Engineer: The target is Arabidopsis thaliana NPY3, a phototropic-responsive NPH3 family protein: DWWVEDLAELSIDLFKRVVSTIRRKGGVLPEVIGEALEVYAAKRIPGFMIQNDDNDDEEDVMEQRSLLETLVSMLPSEKQSVSCGFLIKLLKSSVSFECGEEERKELSRRIGEKLEEANVGDLLIRAPEGGETVYDIDIVETLIDEFVTQTEKRDELDCSDDINDSSKANVAKLIDGYLAEISRIETNLSTTKFITIAEKVSTFPRQSHDGVYRAIDMFLKQHPGITKSEKKSSSKLMDCRKLSPEACAHAVQNERLPLRVVVQILFFEQVR

The starting binder is a nanobody: AVQLQASGGGFVQPGGSLRLSCAASGFTFDNYDMGWFRQAPGKEREFVSAISGSGYSTYYADSVKGRFTISRDNSKNTVYLQMNSLRAEDTATYYCAAQFGWEPSEYDYWGQGTQVTVSS

Here is the predicted structure of the unmutated complex.
């Protein structure tokens, strides 16, 4: 709406007052409030559309931190009011501007509610300067934990199982893709971390385990120094019976896999 | 059966733009890295660009860097190559290819190609 663009010109204090008044009066959908917040963030937060780390002014950081914390406090509670992509951009900004733990935790909770809507690229959040890895892997673990926790609560309340299964399938696909991509990029990704993330979604429904296999193979290729025990542990993440014929053909020629795994694949192909 | 159908080629003047598309079927698109290659008459096929299954990692030959952009839409099983600032030396048949593995020189499936001609 036209008033959304006009509000982005206001100071944060005036913006908050106007939006609060609009919400009190009602008659405006939460989605429109979410749009107003997104437009405001895109205009007023430096680098919001594209994360960058070249912020070197302490006063600017504090001002942006305060602005960002205010925007997070204004998020409508309705799930549909904001996109997962917007929430992730807010989370990326909250890391860059060192927002409080409470704001980051709330963002993580909200992202977990809609994690199935994320793309792999959304999860590639740059780690703080001086970290062990280029991308922050722990924050992704947190997002997955939030999703799992919330899904378990919905299961206990006997909510729609079809919606939960579809969400789990989408998240499994997302995380398989994330593991493949992060394995391609990060030379310092530990076997323990790889397995920990994969196990969080290991029971989720999948049409096939081809995505899991791709993630495992990329990890093995990019980390040739891992032990035989680590290779074995990583390979157990996939169910060889659930590989497509194409994946099986690739895997039986794959010298990175433990021999026992190759033999298992050959056996299941013959029985199939 | 696996099919890679490339389209979008044509005649264009130097400095012009074209957008190639490659529609894929017969495999789980998201699990494949996609690439574009080209072959001019009398020359060997050469690498142009590649994109990871997720779409996050992209790669370009030096000769096209800054002028070409690869992208993919996994909901449409399609990979694209946006070609800007075209030059006569870009004239070639452009092929899309798909690979399941991670080996840069070993693509599993190939399309039949689409012709791009850059001429005054």

Where does it sit?

Analyst: All structures and binding effects here are computed, with nothing measured. Numbering is sequential, without an antibody scheme; residues named from 120 upward are the target's, and lower ones the binder's.

The site is mostly helical. In CDR1, Asp30 pairs with target Lys173, and Asp33 with Arg184 and Arg214. CDR2 serines hydrogen-bond to Glu181. In CDR3, Phe100 and Trp102 lie against helices, while Glu103 pairs with Lys221 and Arg256.

Engineer: The first round is p.Asp108Gln, at a CDR3 position with no stable target contact. What happens to binding?

Analyst: It probably improves, and the edit is kept. Gln108 makes no lasting contact either, though Tyr32 and Tyr59 gain hydrogen bonds to target Glu246 and Arg184. The effect seems indirect.

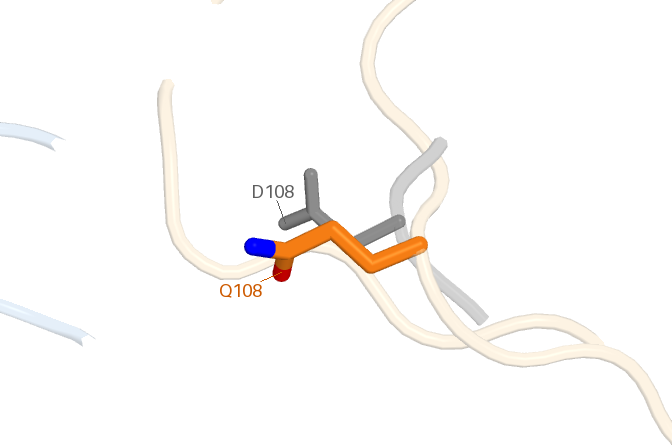
The p.Asp108Gln edit, old side chain gray and new orange, with no target residue near enough to appear in blue. Throughout, dashed lines are the polar contacts of just the one model drawn; only those that persist from model to model count as bonds in the text.

Engineer: Asn31 touches target Asp210 and Arg214, Tyr56 lies on Gly121, Leu124 and Glu181, Phe100 nestles among Asp210, Tyr213, Arg214, Ala247 and His250, and Glu106 grazes His250. How is binding affected by p.Asn31Glu, p.Tyr56His, p.Phe100Met and p.Glu106Ser?

Analyst: Negatively, by prediction, so they are dropped. Glu31 pairs with Lys173 but approaches the like-charged Asp210. His56 loses Gly121, and Met100 loses Asp210 and Arg214. Repulsion or thinner packing could be responsible.

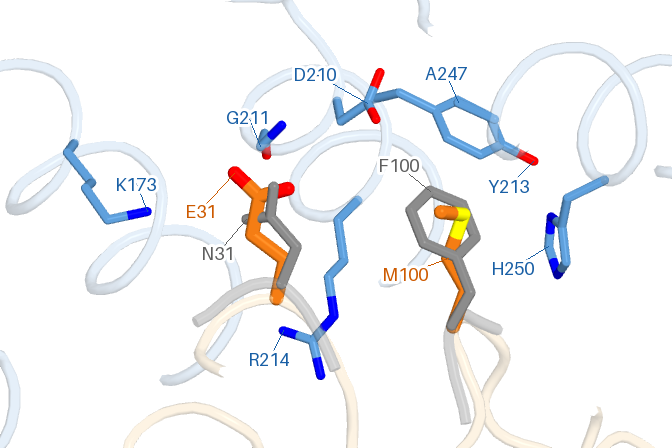
Edits p.Phe100Met and p.Asn31Glu, with target residues including Lys173, Asp210 and Tyr213.

Engineer: Are p.Thr28Glu, p.Gly35Asn, p.Ala50Ser and p.Gly53Ser, all at positions lacking stable contacts, an improvement or a regression?

Analyst: A slight predicted improvement, and all are carried forward. Glu28 reaches target Gln207 and Ser208, though near Asp210, and Ser53 hydrogen-bonds to Arg214. These polar contacts may help, but no edit is isolated.

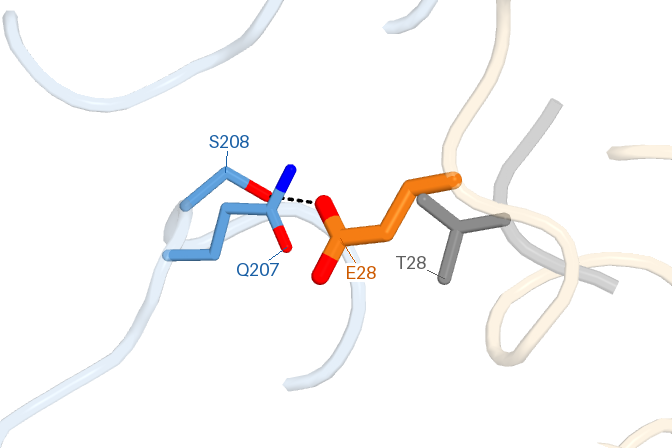
Edit p.Thr28Glu, with target Gln207 and Ser208.

Engineer: Phe100 sits in its pocket, Trp102 touches target Ala180, Arg214, Asp217, Met218 and Lys221, and Pro104 has no steady partner. Predict how p.Phe100Trp, p.Trp102Tyr and p.Pro104Asp affect complex formation.

Analyst: It is predicted to be strongly disfavoured, so none stays. Trp100 keeps the pocket contacts, but Tyr102 loses Arg214 and Asp217 and bonds to Gln222. Removing proline's rigidity may let the loop shift, though any of these edits could contribute.

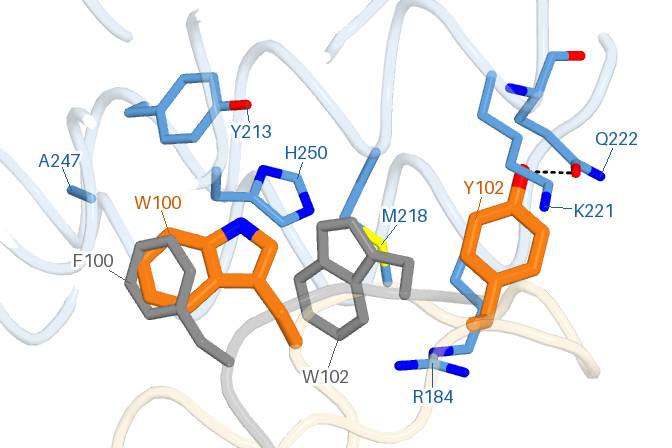
Edits p.Phe100Trp and p.Trp102Tyr, with target residues including Tyr213, Met218 and Gln222.

Engineer: What happens with p.Trp102Tyr alone, replacing that same tryptophan?

Analyst: Binding probably stays level, and the best design so far stands. Tyr102 loses target Ala180 but still bonds to the Arg214 backbone and lies against Asp217 and Met218. A smaller ring with a hydrogen-bond donor apparently suffices.

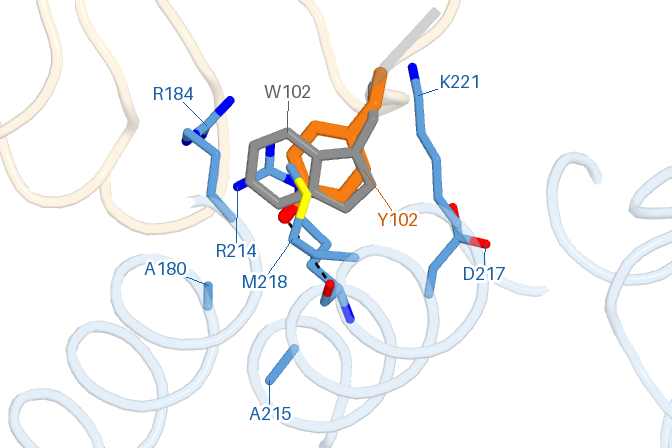
Edit p.Trp102Tyr, with target residues including Arg214, Asp217 and Met218.

Engineer: How is binding affected by p.Glu28Thr, p.Phe100Trp and p.Trp102Tyr, changing both buried-looking rings and the residue touching target Gln207 and Ser208?

Analyst: Slightly negatively in the prediction, so they are discarded. Thr28 loses those contacts, while Trp100 adds Glu246 to no evident benefit. The same rings accompany a much larger loss in round four, which casts suspicion on Asp104.

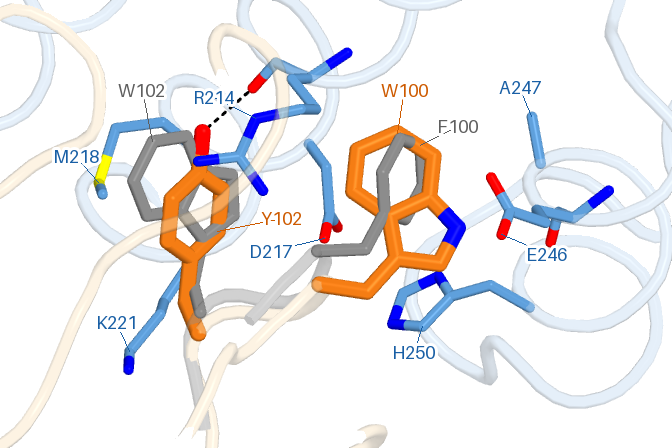
Edits p.Phe100Trp and p.Trp102Tyr, with target residues including Arg214, Glu246 and His250.

Engineer: Next come p.Glu28Asp, p.Ser53Gly and p.Trp102Tyr. Glu28 bonds to target Ser208, and the other two old residues to Arg214. Improvement or regression?

Analyst: Neither; it is predicted to perform on par and is not adopted. Asp28 only brushes Lys173, and Gly53 loses the Arg214 bond. Asp33 regains its salt bridge to Arg184, which might compensate.

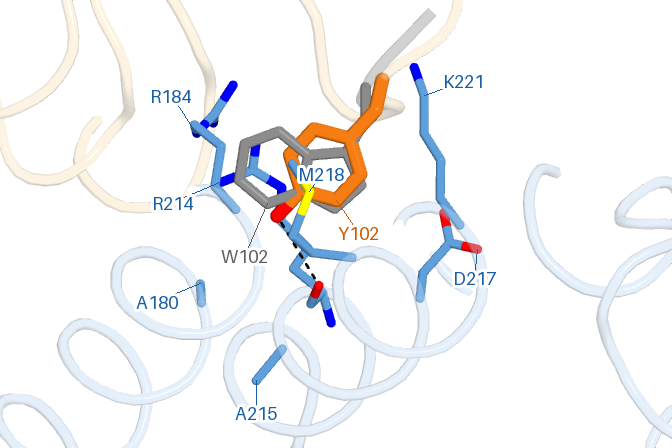
Edit p.Trp102Tyr, with target residues including Arg184, Arg214 and Met218.

Engineer: Predict complex formation with p.Asn35Gly and p.Trp102Tyr. Asn35 has no lasting contact, and Trp102 still lies against target Met218.

Analyst: It is predicted to be unaffected, so nothing changes. Gly35 has no partner either, and Tyr102 keeps most of the packing but loses the backbone bond to Lys221. Both substitutions seem tolerated.

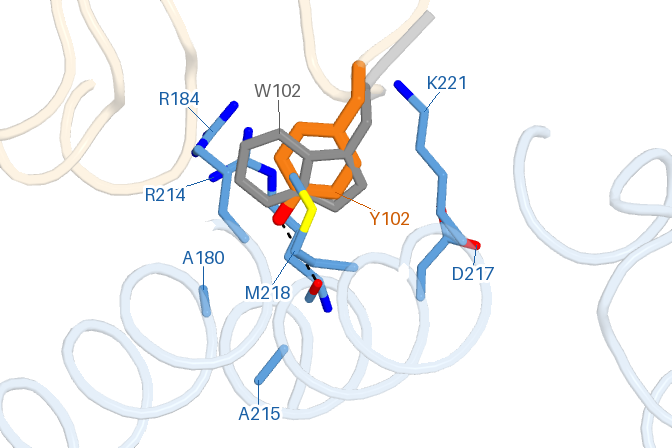
Edit p.Trp102Tyr, with target residues including Asp217, Met218 and Lys221.

Engineer: What happens when p.Glu28Asp, shortening the side chain that reaches target Gln207 and Ser208, joins p.Asn35Gly and p.Trp102Tyr?

Analyst: Binding probably improves slightly, making this the best design so far. Asp28 has no stable contact, while Asp33 pairs with Arg184, Ser54 rests on Glu181 and Tyr56 bonds to Tyr135. Only Asp28 differs from the previous round, so it may help in this setting, although round seven includes it without gain.

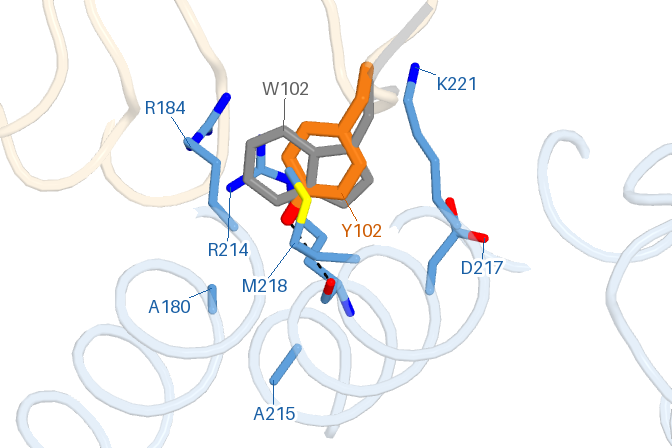
Edit p.Trp102Tyr, with target residues including Ala180, Arg184 and Arg214.

Engineer: With Asp28 unpartnered and Ser53 bonded to target Arg214, how is binding affected by p.Asp28Glu and p.Ser53Met?

Analyst: Very negatively, by prediction, and both are rejected. Glu28 sits near the negative Asp210 with no offsetting bond, and Met53 trades its hydrogen bond for packing against Gly177 and Arg214. A greasy side chain may suit this polar spot poorly, and repulsion may contribute.

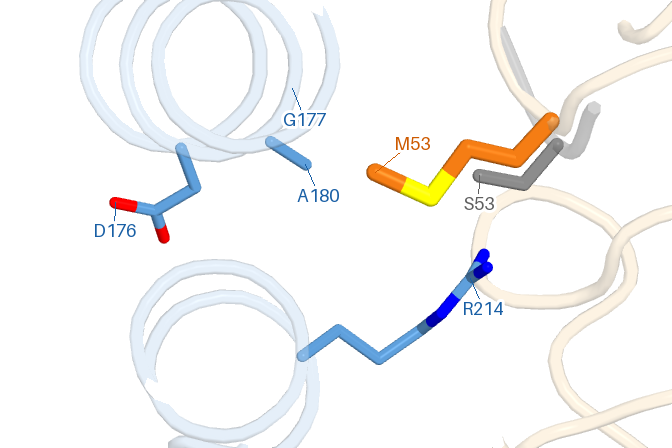
Edit p.Ser53Met, with target Asp176, Gly177, Ala180 and Arg214.

Engineer: Ser54 touches target Val120 and Glu181, while Tyr56 covers Gly121, Leu124, Glu181 and Ile185 and bonds to Tyr135. Are p.Ser54Thr and p.Tyr56Trp an improvement or a regression?

Analyst: Neither, as modelled, so they are left out. Thr54 retains the Glu181 bond and adds Gly177; Trp56 loses Tyr135 and Ile185. Keeping a hydroxyl and an aromatic ring may be enough.

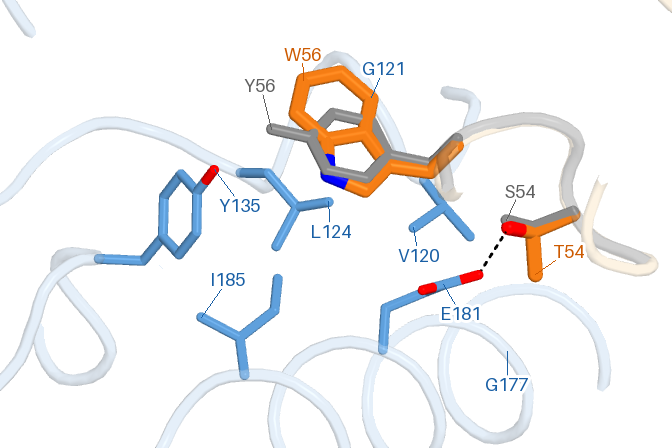
Edits p.Tyr56Trp and p.Ser54Thr, with target residues including Leu124, Tyr135 and Glu181.

Engineer: Predict the effect of p.Ser53Gly alone, removing the hydroxyl that bonds to target Arg214.

Analyst: Complex formation is expected to be unaffected, and serine stays. Gly53 makes no stable contact, so that bond looks dispensable. Its loss alone is unlikely to explain the methionine round.

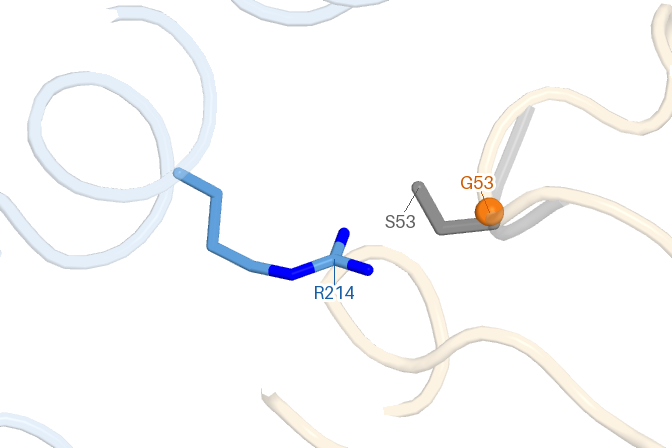
Edit p.Ser53Gly, with target Arg214.

Engineer: What happens with p.Asp28Glu and p.Ser53His, again replacing the unpartnered aspartate and the serine on target Arg214?

Analyst: Binding probably stays level, and neither is kept. Glu28 bonds to Ser208, and His53 bonds to the Gly177 backbone while touching Ala180 and Glu181. This variant differs from round ten only at 53, which implicates methionine there, perhaps because it adds bulk without a hydrogen bond.

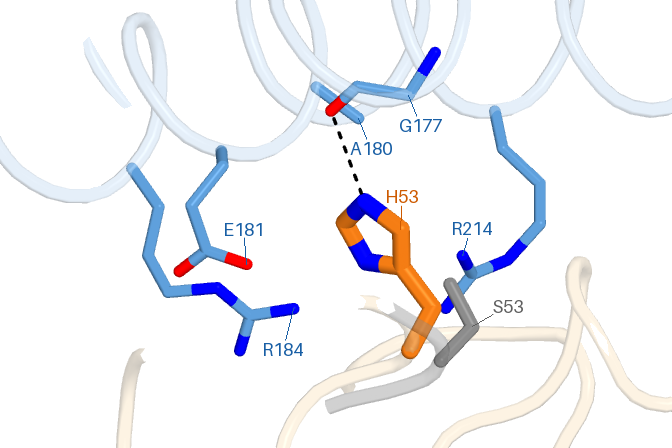
Edit p.Ser53His, with target residues including Gly177, Ala180 and Glu181.

Engineer: How is binding affected by p.Tyr56Trp, p.Ser105Gly and p.Tyr107Phe? Of the old residues, only Tyr56 steadily touches the target, around Leu124 and Tyr135.

Analyst: It isn't, really, according to the prediction, so these are not retained. Trp56 again holds Gly121, Leu124 and Glu181, which apparently suffices, while Gly105 and Phe107 find no steady partners.

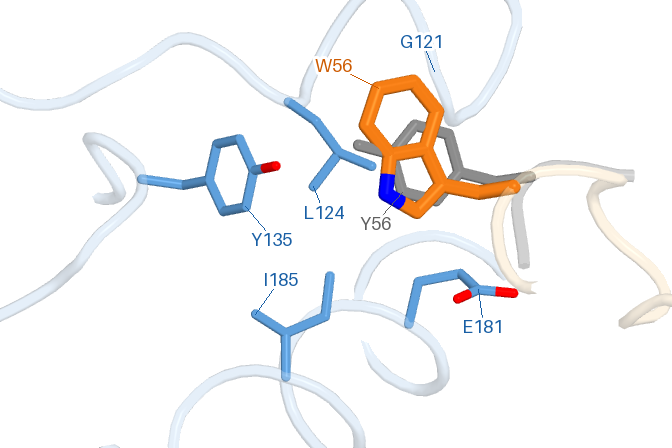
Edit p.Tyr56Trp, with target residues including Gly121, Leu124 and Tyr135.

Engineer: Which design is best overall?

Analyst: The one from round nine: AVQLQASGGGFVQPGGSLRLSCAASGFDFDNYDMGWFRQAPGKEREFVSSISSSGYSTYYADSVKGRFTISRDNSKNTVYLQMNSLRAEDTATYYCAAQFGYEPSEYQYWGQGTQVTVSS

It carries p.Thr28Asp, p.Ala50Ser, p.Gly53Ser, p.Trp102Tyr and p.Asp108Gln. It is predicted to bind far better than the start, with a confidently modelled interface, though direct contacts explain little of that gain.

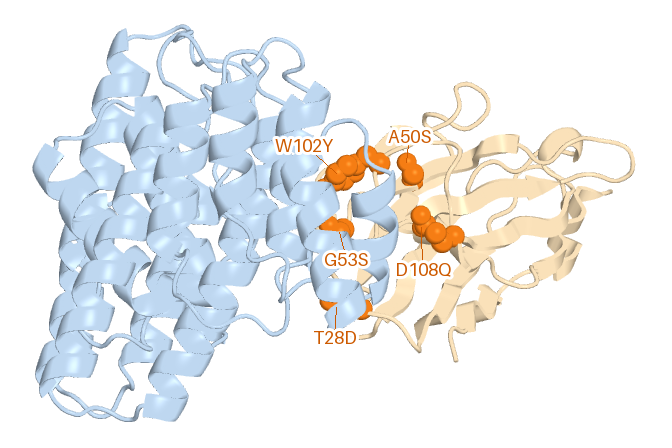
The final complex, target pale blue and binder pale orange, with side chains that differ from the start as orange spheres.

Engineer: What does this target want from a binder?

Analyst: The predictions favour aromatic rings at three binder positions: phenylalanine at 100 against target Tyr213, Ala247 and His250, and tyrosine or tryptophan at both 102, against Met218, and 56, against Leu124. Acidic residues at 30, 33 and 103 meet the target's lysines and arginines, though no edit tests them. Small hydroxyl side chains at 52, 54 and 57 serve Glu181. Away from direct contact, glutamine is preferred to aspartate at 108.

Position 53 accepts glycine, serine or histidine, but the predictions argue against methionine. Less certainly, since the edits come in groups, they discourage replacing Pro104 with aspartate, replacing Phe100, or placing glutamate at 31 beside target Asp210.